# Edits to a nanobody against the kinase RsbW

Target, the serine/threonine-protein kinase RsbW from Ilumatobacter: MRYLARVAEHVDIEIPLHTRHASTVRAVAAAVCADLGFSVDAIDDLRLGVNEAVALLSDVDAGPEARLKITFEAGEGAVTVRCSRRGVDEEPHADDIDVLAKRILDAVVDEYGIAGGVFTVVKRVAPTS

Starting nanobody, numbered sequentially along the chain: QVKLEESGGGLVQAGGSLRLSCAASERISSDSFLAWFRQAPGAEREFVAVIFLRLGLTYYADSVKGRFTISRDNAKVTVYLQMNNLKREDTAVYFCAVVTQGYPGLEPGSFDYWGQGTQVTVSS

This is the structural model for those sequences.
């Protein structure tokens, strides 16, 4: 007899805020989405949305203790990714998402926005009716 | 580390055309944004055009919209800037730049890797 283990529905990572390497973020996103049955294209779409959030929040001039916190939550046919800064005073606002970034996000994710200093993106397995 | 090499610059008469090329030294992710910037003597670098490789989305500075076209080679990772109806104010050193981890904005400081530049001179 063989047990089917459920993959964790919640993954947190922290990286230095001045780092723009996305390889760890890509790997985590792919793993979370694959367990939900996302197509390769949908996984790539979510990664692009997360890349936009990471790019907006990253700061190459940030101090050595500043962090970018990323939370992946899987459930109910969707993955929600929440990105925030730690160790800095300035918070991002919705107006910080420029027109080209909005075009990319509109093309690749189902929902996105900034509220309370948190950049959120949502990708769903299937569209709502 | 990505190295970028521009080519195709030169001297051209006003109203003429040039095609710039930007080749990367190694394969770059389709998640990358490649942009052209230019710098006239005594001025700061200014944005010209950008393409998102995966989606083919493009964006242009108002001063070049309708005259310049950024594109890519489907068979190679090479990005082009077709410049038509050139004007004296287009005279500048043109730089190719790339960022590989999302779109951080149109500012020069938002791009990680830069070419050495190619001179474009538009004469009367």
């Amino acid at each position: 007899m063989r047990y089917l283990a459920r993959v964790a529905e919640h993954v947190d990572i922290e990286i230095p805020l001045h780092t723009r390497h996305a390889s760890t973020v890509r790997a985590v996103a792919a793993a979370v989405c694959a367990d939900l049955g996302f197509s390769v294209d949908a996984i790539d779409d979510l990664r692009l949305g997360v890349n936009e959030a990471v790019a907006l929040l990253s700061d190459v001039d940030a101090g050595p203790e500043a962090r970018l916190k990323i939370t992946f939550e899987a459930g109910e046919g969707a993955v929600t990714v929440r990105c925030s800064r730690r160790g800095v005073d300035e918070e991002p606002h919705a107006d910080d998402i420029d027109v080209l970034a909005k075009r990319i996000l509109d093309a690749v994710v189902d929902e996105y926005g900034i509220a309370g200093g948190v950049f959120t993106v949502v990708k769903r397995v299937a569209p709502t009716s | 580390q990505v190295k970028l090499e521009e080519s195709g610059g030169g001297l051209v008469q006003a109203g003429g055309s040039l095609r710039l090329s930007c080749a990367a030294s190694e394969r770059i992710s389709s998640d990358s944004f490649l942009a052209w910037f230019r710098q006239a003597p005594g001025a700061e670098r200014e944005f010209v055009a950008v393409i998102f490789l995966r989606l083919g989305l493009t964006y242009y500075a108002d001063s070049v919209k309708g005259r310049f076209t950024i594109s890519r080679d489907n068979a190679k990772v090479t990005v082009y800037l077709q410049m038509n109806n050139l004007k004296r104010e287009d005279t500048a050193v043109y730089f190719c730049a790339v960022v590989t981890q999302g779109y951080p904005g149109l500012e020069p400081g938002s791009f990680d890797y830069w070419g050495q530049g190619t001179q474009v001179t538009v004469s009367s």

All structures and outcomes here are unverified predictions from a structural model, not measurements.

1. Change: Phe33Trp in the binder's CDR1, with Arg54Lys and Leu57Trp in CDR2. Predicted effect on the binder's hold on the target: looser. In the starting design, Phe33 rests against target Ile104, Arg54 against target Leu48, and Leu57 against target Arg103 and Ile104. The edited binder cannot be placed with confidence, so its contacts are unknown. Two tryptophans may be too bulky for this helical surface, but the three edits cannot be judged separately here. The starting design remains the running best.

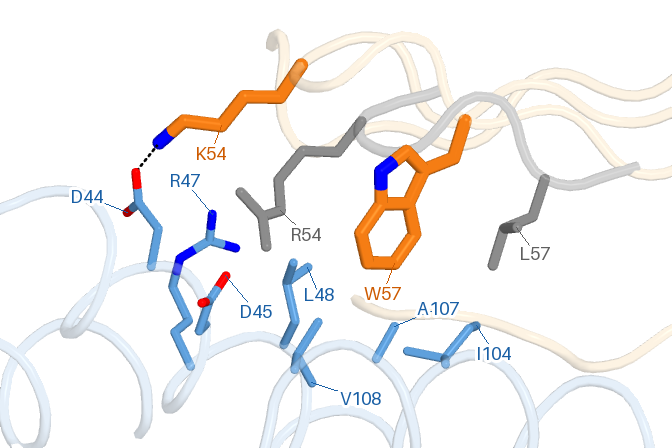
Arg54Lys and Leu57Trp near target Asp44, Leu48 and Ile104, with old side chains in gray, new ones in orange and target residues in blue. Only one of the repeated predictions is pictured each time, with dashes for its possible hydrogen bonds; the text counts only contacts that most of the models share.

2. If Gly102Leu goes ahead in CDR3, the running best is expected to remain the better binder of the target. Gly102 lightly touches target Asn51, Glu52 and Ala55, and with leucine the model finds no reliable binding position. Glycine may let the loop approach this helix more closely than a branched side chain allows. The edit is dropped.

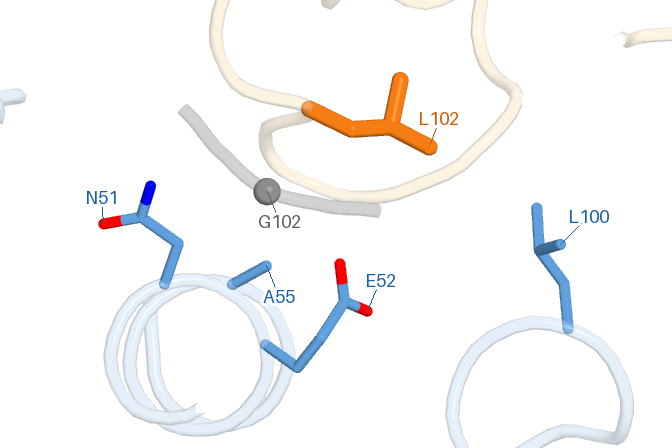
Gly102Leu beside target Asn51, Glu52, Ala55 and Leu100.

3. The predicted outcome of Gly102Ala for engagement of the target is a loss. Alanine adds only a methyl group where the binder skims target Asn51, Glu52 and Ala55, yet the placement again becomes uncertain. Together with the leucine result, this suggests either that there is no room for a side chain or that the loop needs a backbone shape that glycine adopts most easily. Gly102 stays.

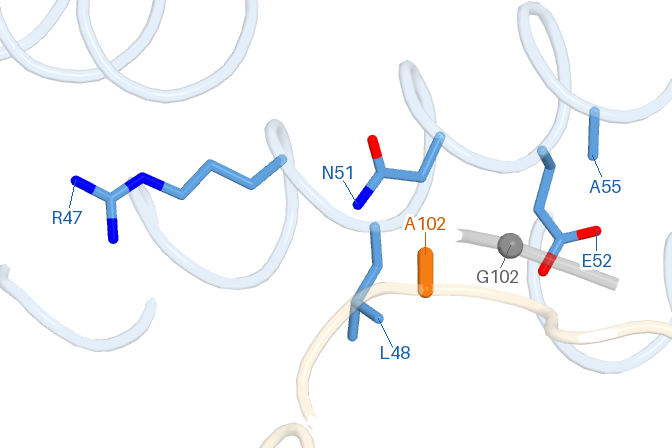
Gly102Ala beside target Leu48, Asn51, Glu52 and Ala55.

4. In comparison to the running best, the binder carrying Leu57Trp alone shows a predicted loss of affinity for the target. Leucine lies against target Arg103 and Ile104, whereas the tryptophan variant has no dependable docked structure. The broad indole ring probably does not fit against this helix. This edit could by itself account for the loss in design 1, although that does not clear the other two. Leu57 is retained.

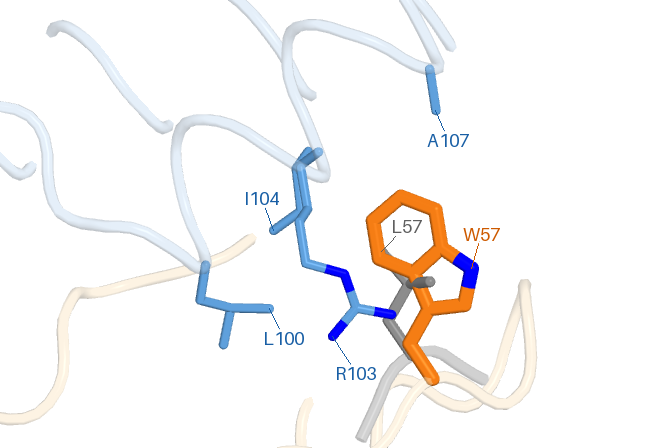
Leu57Trp near target Leu100, Arg103, Ile104 and Ala107.

5. Modelled binding of the target after Gly109Gln in CDR3 remains comparable. Neither glycine nor glutamine makes a lasting contact with the target in this design, so the added amide seems to have nothing to pair with or obstruct. The running best is unchanged.

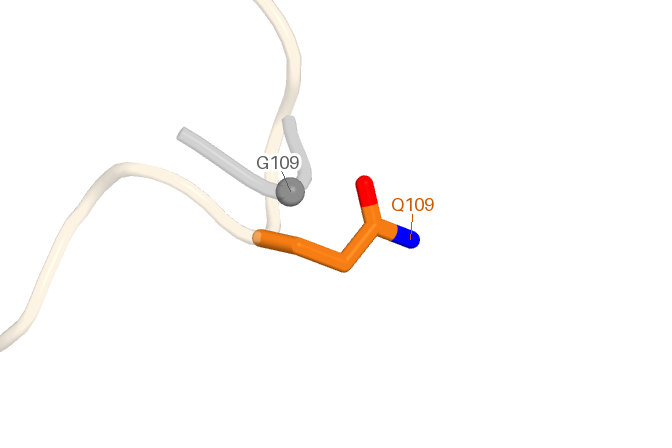
Gly109Gln, with no target residue close enough to be drawn.

6. Change: Pro104Arg in CDR3. Predicted effect on the binder's hold on the target: tighter. Proline has no consistent target contact, while arginine just reaches target Ala55. The neighbouring binder residue, Tyr103, also gains packing against target Ile104. The arginine's own contact is so light that the benefit may come from removing proline's backbone constraint and letting Tyr103 settle. This design becomes the running best.

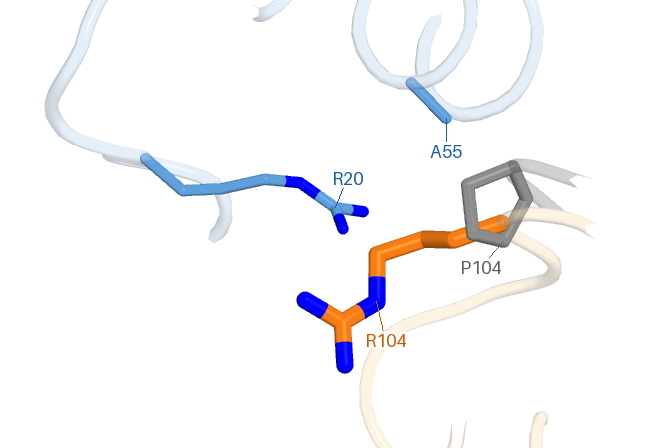
Pro104Arg near target Arg20 and Ala55.

7. If Gln101Gly goes ahead in CDR3, the running best is predicted to be roughly matched as a binder of the target. Gln101 brushes target Ala22, Arg26 and Asn51, and glycine still grazes the latter two. Elsewhere, binder Asp31 loses its packing on target Leu48, and binder Arg54 its packing on target Asp44. The glutamine side chain appears to contribute little, but removing it brings no advantage, and it stays.

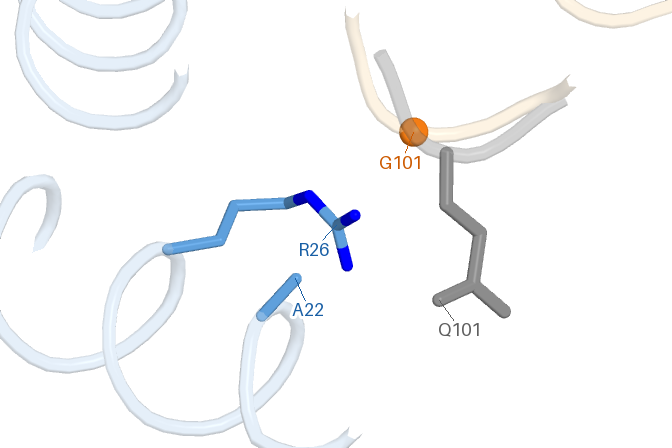
Gln101Gly near target Ala22 and Arg26.

8. The computed outcome of Phe52Asp, Leu55Thr and Leu57Ile, all in CDR2, is a large loss in engagement of the target. Beforehand, Phe52 covers target Leu48 and Ile104, Leu55 lightly meets target Ala107 and Val108, and Leu57 leans on target Arg103 and Ile104. Afterwards, no binding arrangement can be trusted. A carboxylate replacing an aromatic ring on a hydrophobic patch is a plausible cause, but no edit is isolated. None is carried forward.

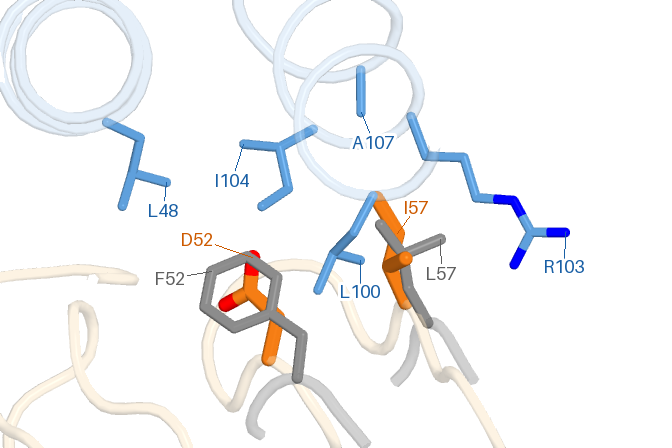
Leu57Ile and Phe52Asp near target Leu48, Leu100, Arg103 and Ile104.

9. In comparison to the running best, the binder carrying Asp31Ile in CDR1 shows a modelled loss of affinity for the target. Asp31, which forms a salt bridge with target Arg47 in the starting design, here packs against target Leu48. Isoleucine, though hydrophobic, makes no stable contact. Binder Tyr59 also leaves target Val99, while binder Arg54 and Leu55 gain packing on target Asp41 and Val108, respectively. A polar side chain may better suit this charged edge of the site. Asp31 is kept.

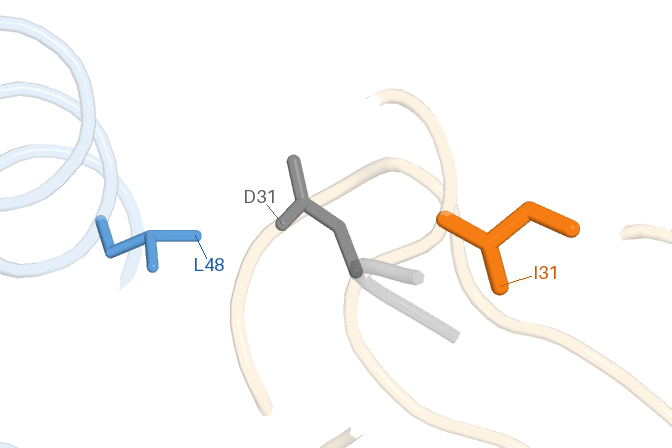
Asp31Ile near target Leu48.

10. Predicted binding of the target after Arg104Tyr improves. Where arginine only grazes target Ala55, tyrosine packs against target Arg20, His21 and Ala55 and forms a hydrogen bond with target Asn51. The aromatic ring and its hydroxyl appear well suited to this partly polar surface between a loop and a helix. The gain comes despite binder Asp31 and Arg54 losing their packing on target Leu48 and Asp44, respectively. The design with Tyr104 becomes the running best.

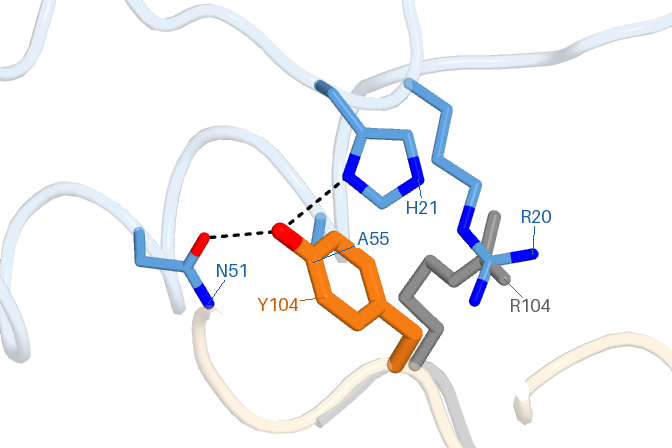
Arg104Tyr beside target Arg20, His21, Asn51 and Ala55.

11. Change: Phe52Leu. Predicted effect on the binder's hold on the target: looser. Phenylalanine packs against target Leu48, which leucine hardly reaches, and the backbone hydrogen bond between binder Tyr103 and target Glu52 disappears. Binder Asp31 regains its contacts with target Arg47 and Leu48, and binder Arg54 bonds to the backbone of target Asp44, but these do not compensate. Hydrophobic character alone seems insufficient here without the reach of the ring. Phe52 stays.

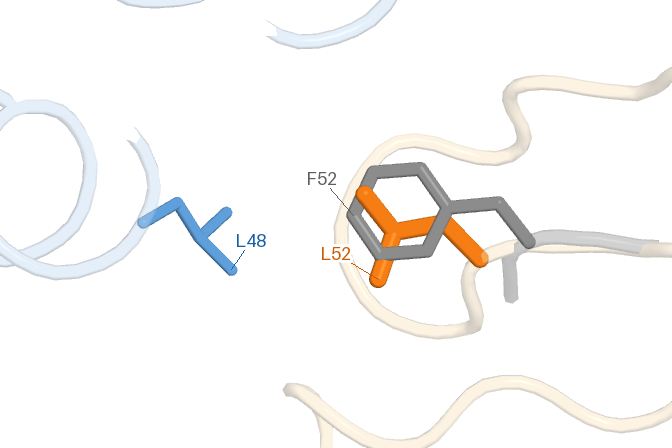
Phe52Leu beside target Leu48.

12. If Tyr103Lys goes ahead in CDR3, the running best is expected to be by far the better binder of the target. Tyr103 packs against target Glu52, Asp98, Leu100, Ala101 and Ile104, with a backbone hydrogen bond to Glu52 and a further hydrogen bond to Asp98. Lysine only brushes target Ala55, Leu56 and Ser58, and the binder shifts position. Binder Tyr104 loses target Arg20, His21 and Asn51. New contacts from binder Asp31, Phe52 and Gln101, to target Arg47, Ile104 and the Leu48 backbone respectively, do not make up the loss. Despite the acidic residues nearby, a flexible cation apparently cannot replace the ring as an anchor. Tyr103 is retained.

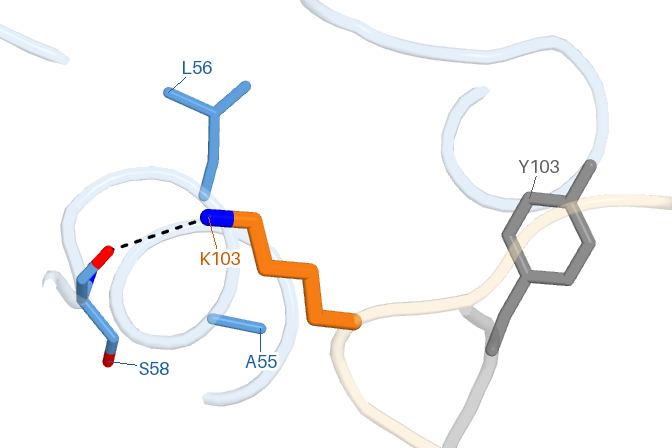
Tyr103Lys near target Ala55, Leu56 and Ser58, with the old binder laid onto the new pose.

13. The predicted outcome of Ser29Asp and Asp31Asn in CDR1, together with Leu57Ile in CDR2, is an improvement in engagement of the target. Position 29 has no persistent target contact before or after. Asp31 has none in the running best, whereas asparagine lightly touches target Asp44 and Leu48. Ile57 keeps the packing on target Arg103 but gives up target Ile104. A neutral amide may sit more comfortably beside target Asp44 than a carboxylate does, but these small contact changes do not clearly explain the gain, and no single edit can be credited. All three enter the running best.

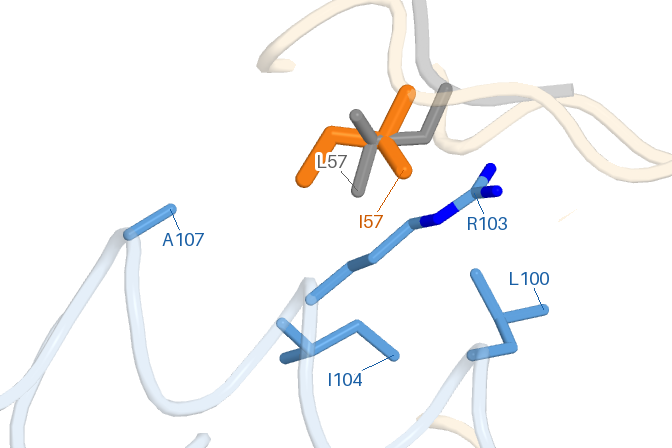
Leu57Ile near target Leu100, Arg103, Ile104 and Ala107.

14. In comparison to the new running best, the binder carrying Gln101Gly shows essentially no change in predicted affinity for the target. Glutamine skims target Arg26, Arg47 and Asn51, and glycine skims target Arg26, Leu48 and Asn51. Binder Asn31 gains packing on target Leu48 and a hydrogen bond to the backbone of target Asp44, without a net benefit. As in design 7, the glutamine side chain seems dispensable. The edit is not adopted.

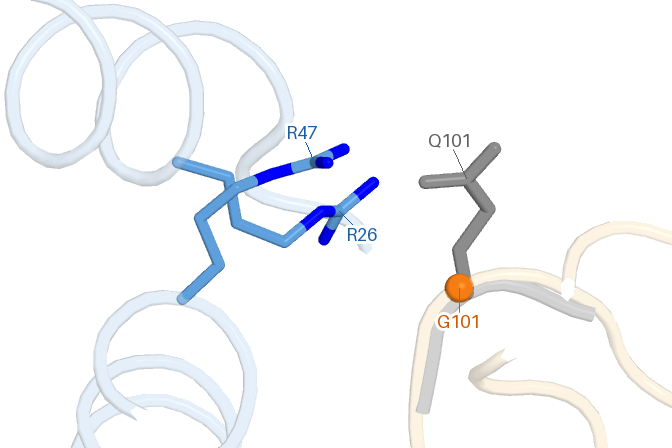
Gln101Gly near target Arg26 and Arg47.

15. Computed binding of the target after Tyr104Arg deteriorates. Tyrosine packs against target Arg20, His21, Asn51 and Ala55 and forms a hydrogen bond with Asn51, while arginine keeps only Ala55. The backbone hydrogen bonds from binder Gly109 and Ser110 to target Arg20 are also lost. This agrees with design 10 and suggests that the ring helps hold target Arg20 against CDR3, where a second positive charge is less suitable. Tyr104 stays.

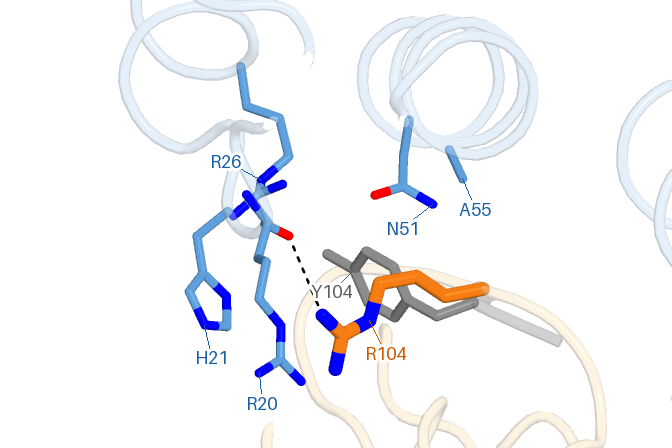
Tyr104Arg near target Arg20, His21, Arg26, Asn51 and Ala55.

The best design overall is design 13, which differs from the start by Ser29Asp, Asp31Asn, Leu57Ile and Pro104Tyr. It is predicted to bind far better than the starting nanobody, and its interface is modelled with moderate confidence.

Final sequence: QVKLEESGGGLVQAGGSLRLSCAASERIDSNSFLAWFRQAPGAEREFVAVIFLRLGITYYADSVKGRFTISRDNAKVTVYLQMNNLKREDTAVYFCAVVTQGYYGLEPGSFDYWGQGTQVTVSS

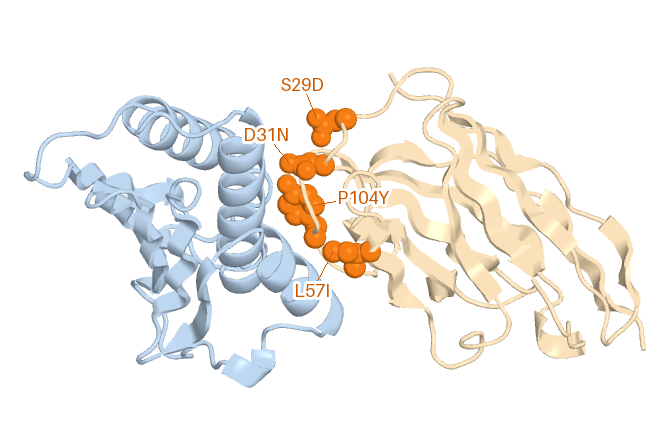
The whole final complex, with the target in pale blue, the binder in pale orange and side chains that differ from the start as orange spheres.

Against this target, the predictions favor two adjacent tyrosines in CDR3. Binder Tyr103 anchors the interface among target Glu52, Asp98, Leu100, Ala101 and Ile104. Binder Tyr104 spans target Arg20, His21, Asn51 and Ala55, supported by backbone hydrogen bonds from binder Gly109 and Ser110 to target Arg20. The predictions also favor glycine at binder position 102, phenylalanine at 52 against target Leu48, a medium-sized aliphatic residue at 57 against target Arg103 and, more tentatively, a polar residue at 31. Binder position 101 accepts glutamine or glycine.

The remaining contacts are not tested by single edits. Binder Phe33 and Tyr59 pack on target Ile104 and Leu100, respectively, binder Arg54 forms a salt bridge with target Asp45, and binder Thr58 makes a backbone hydrogen bond to target Arg103. The predictions disfavor alanine or leucine at binder position 102, tryptophan at 57, isoleucine at 31 and the loss of the aromatic ring at 52, 103 or 104.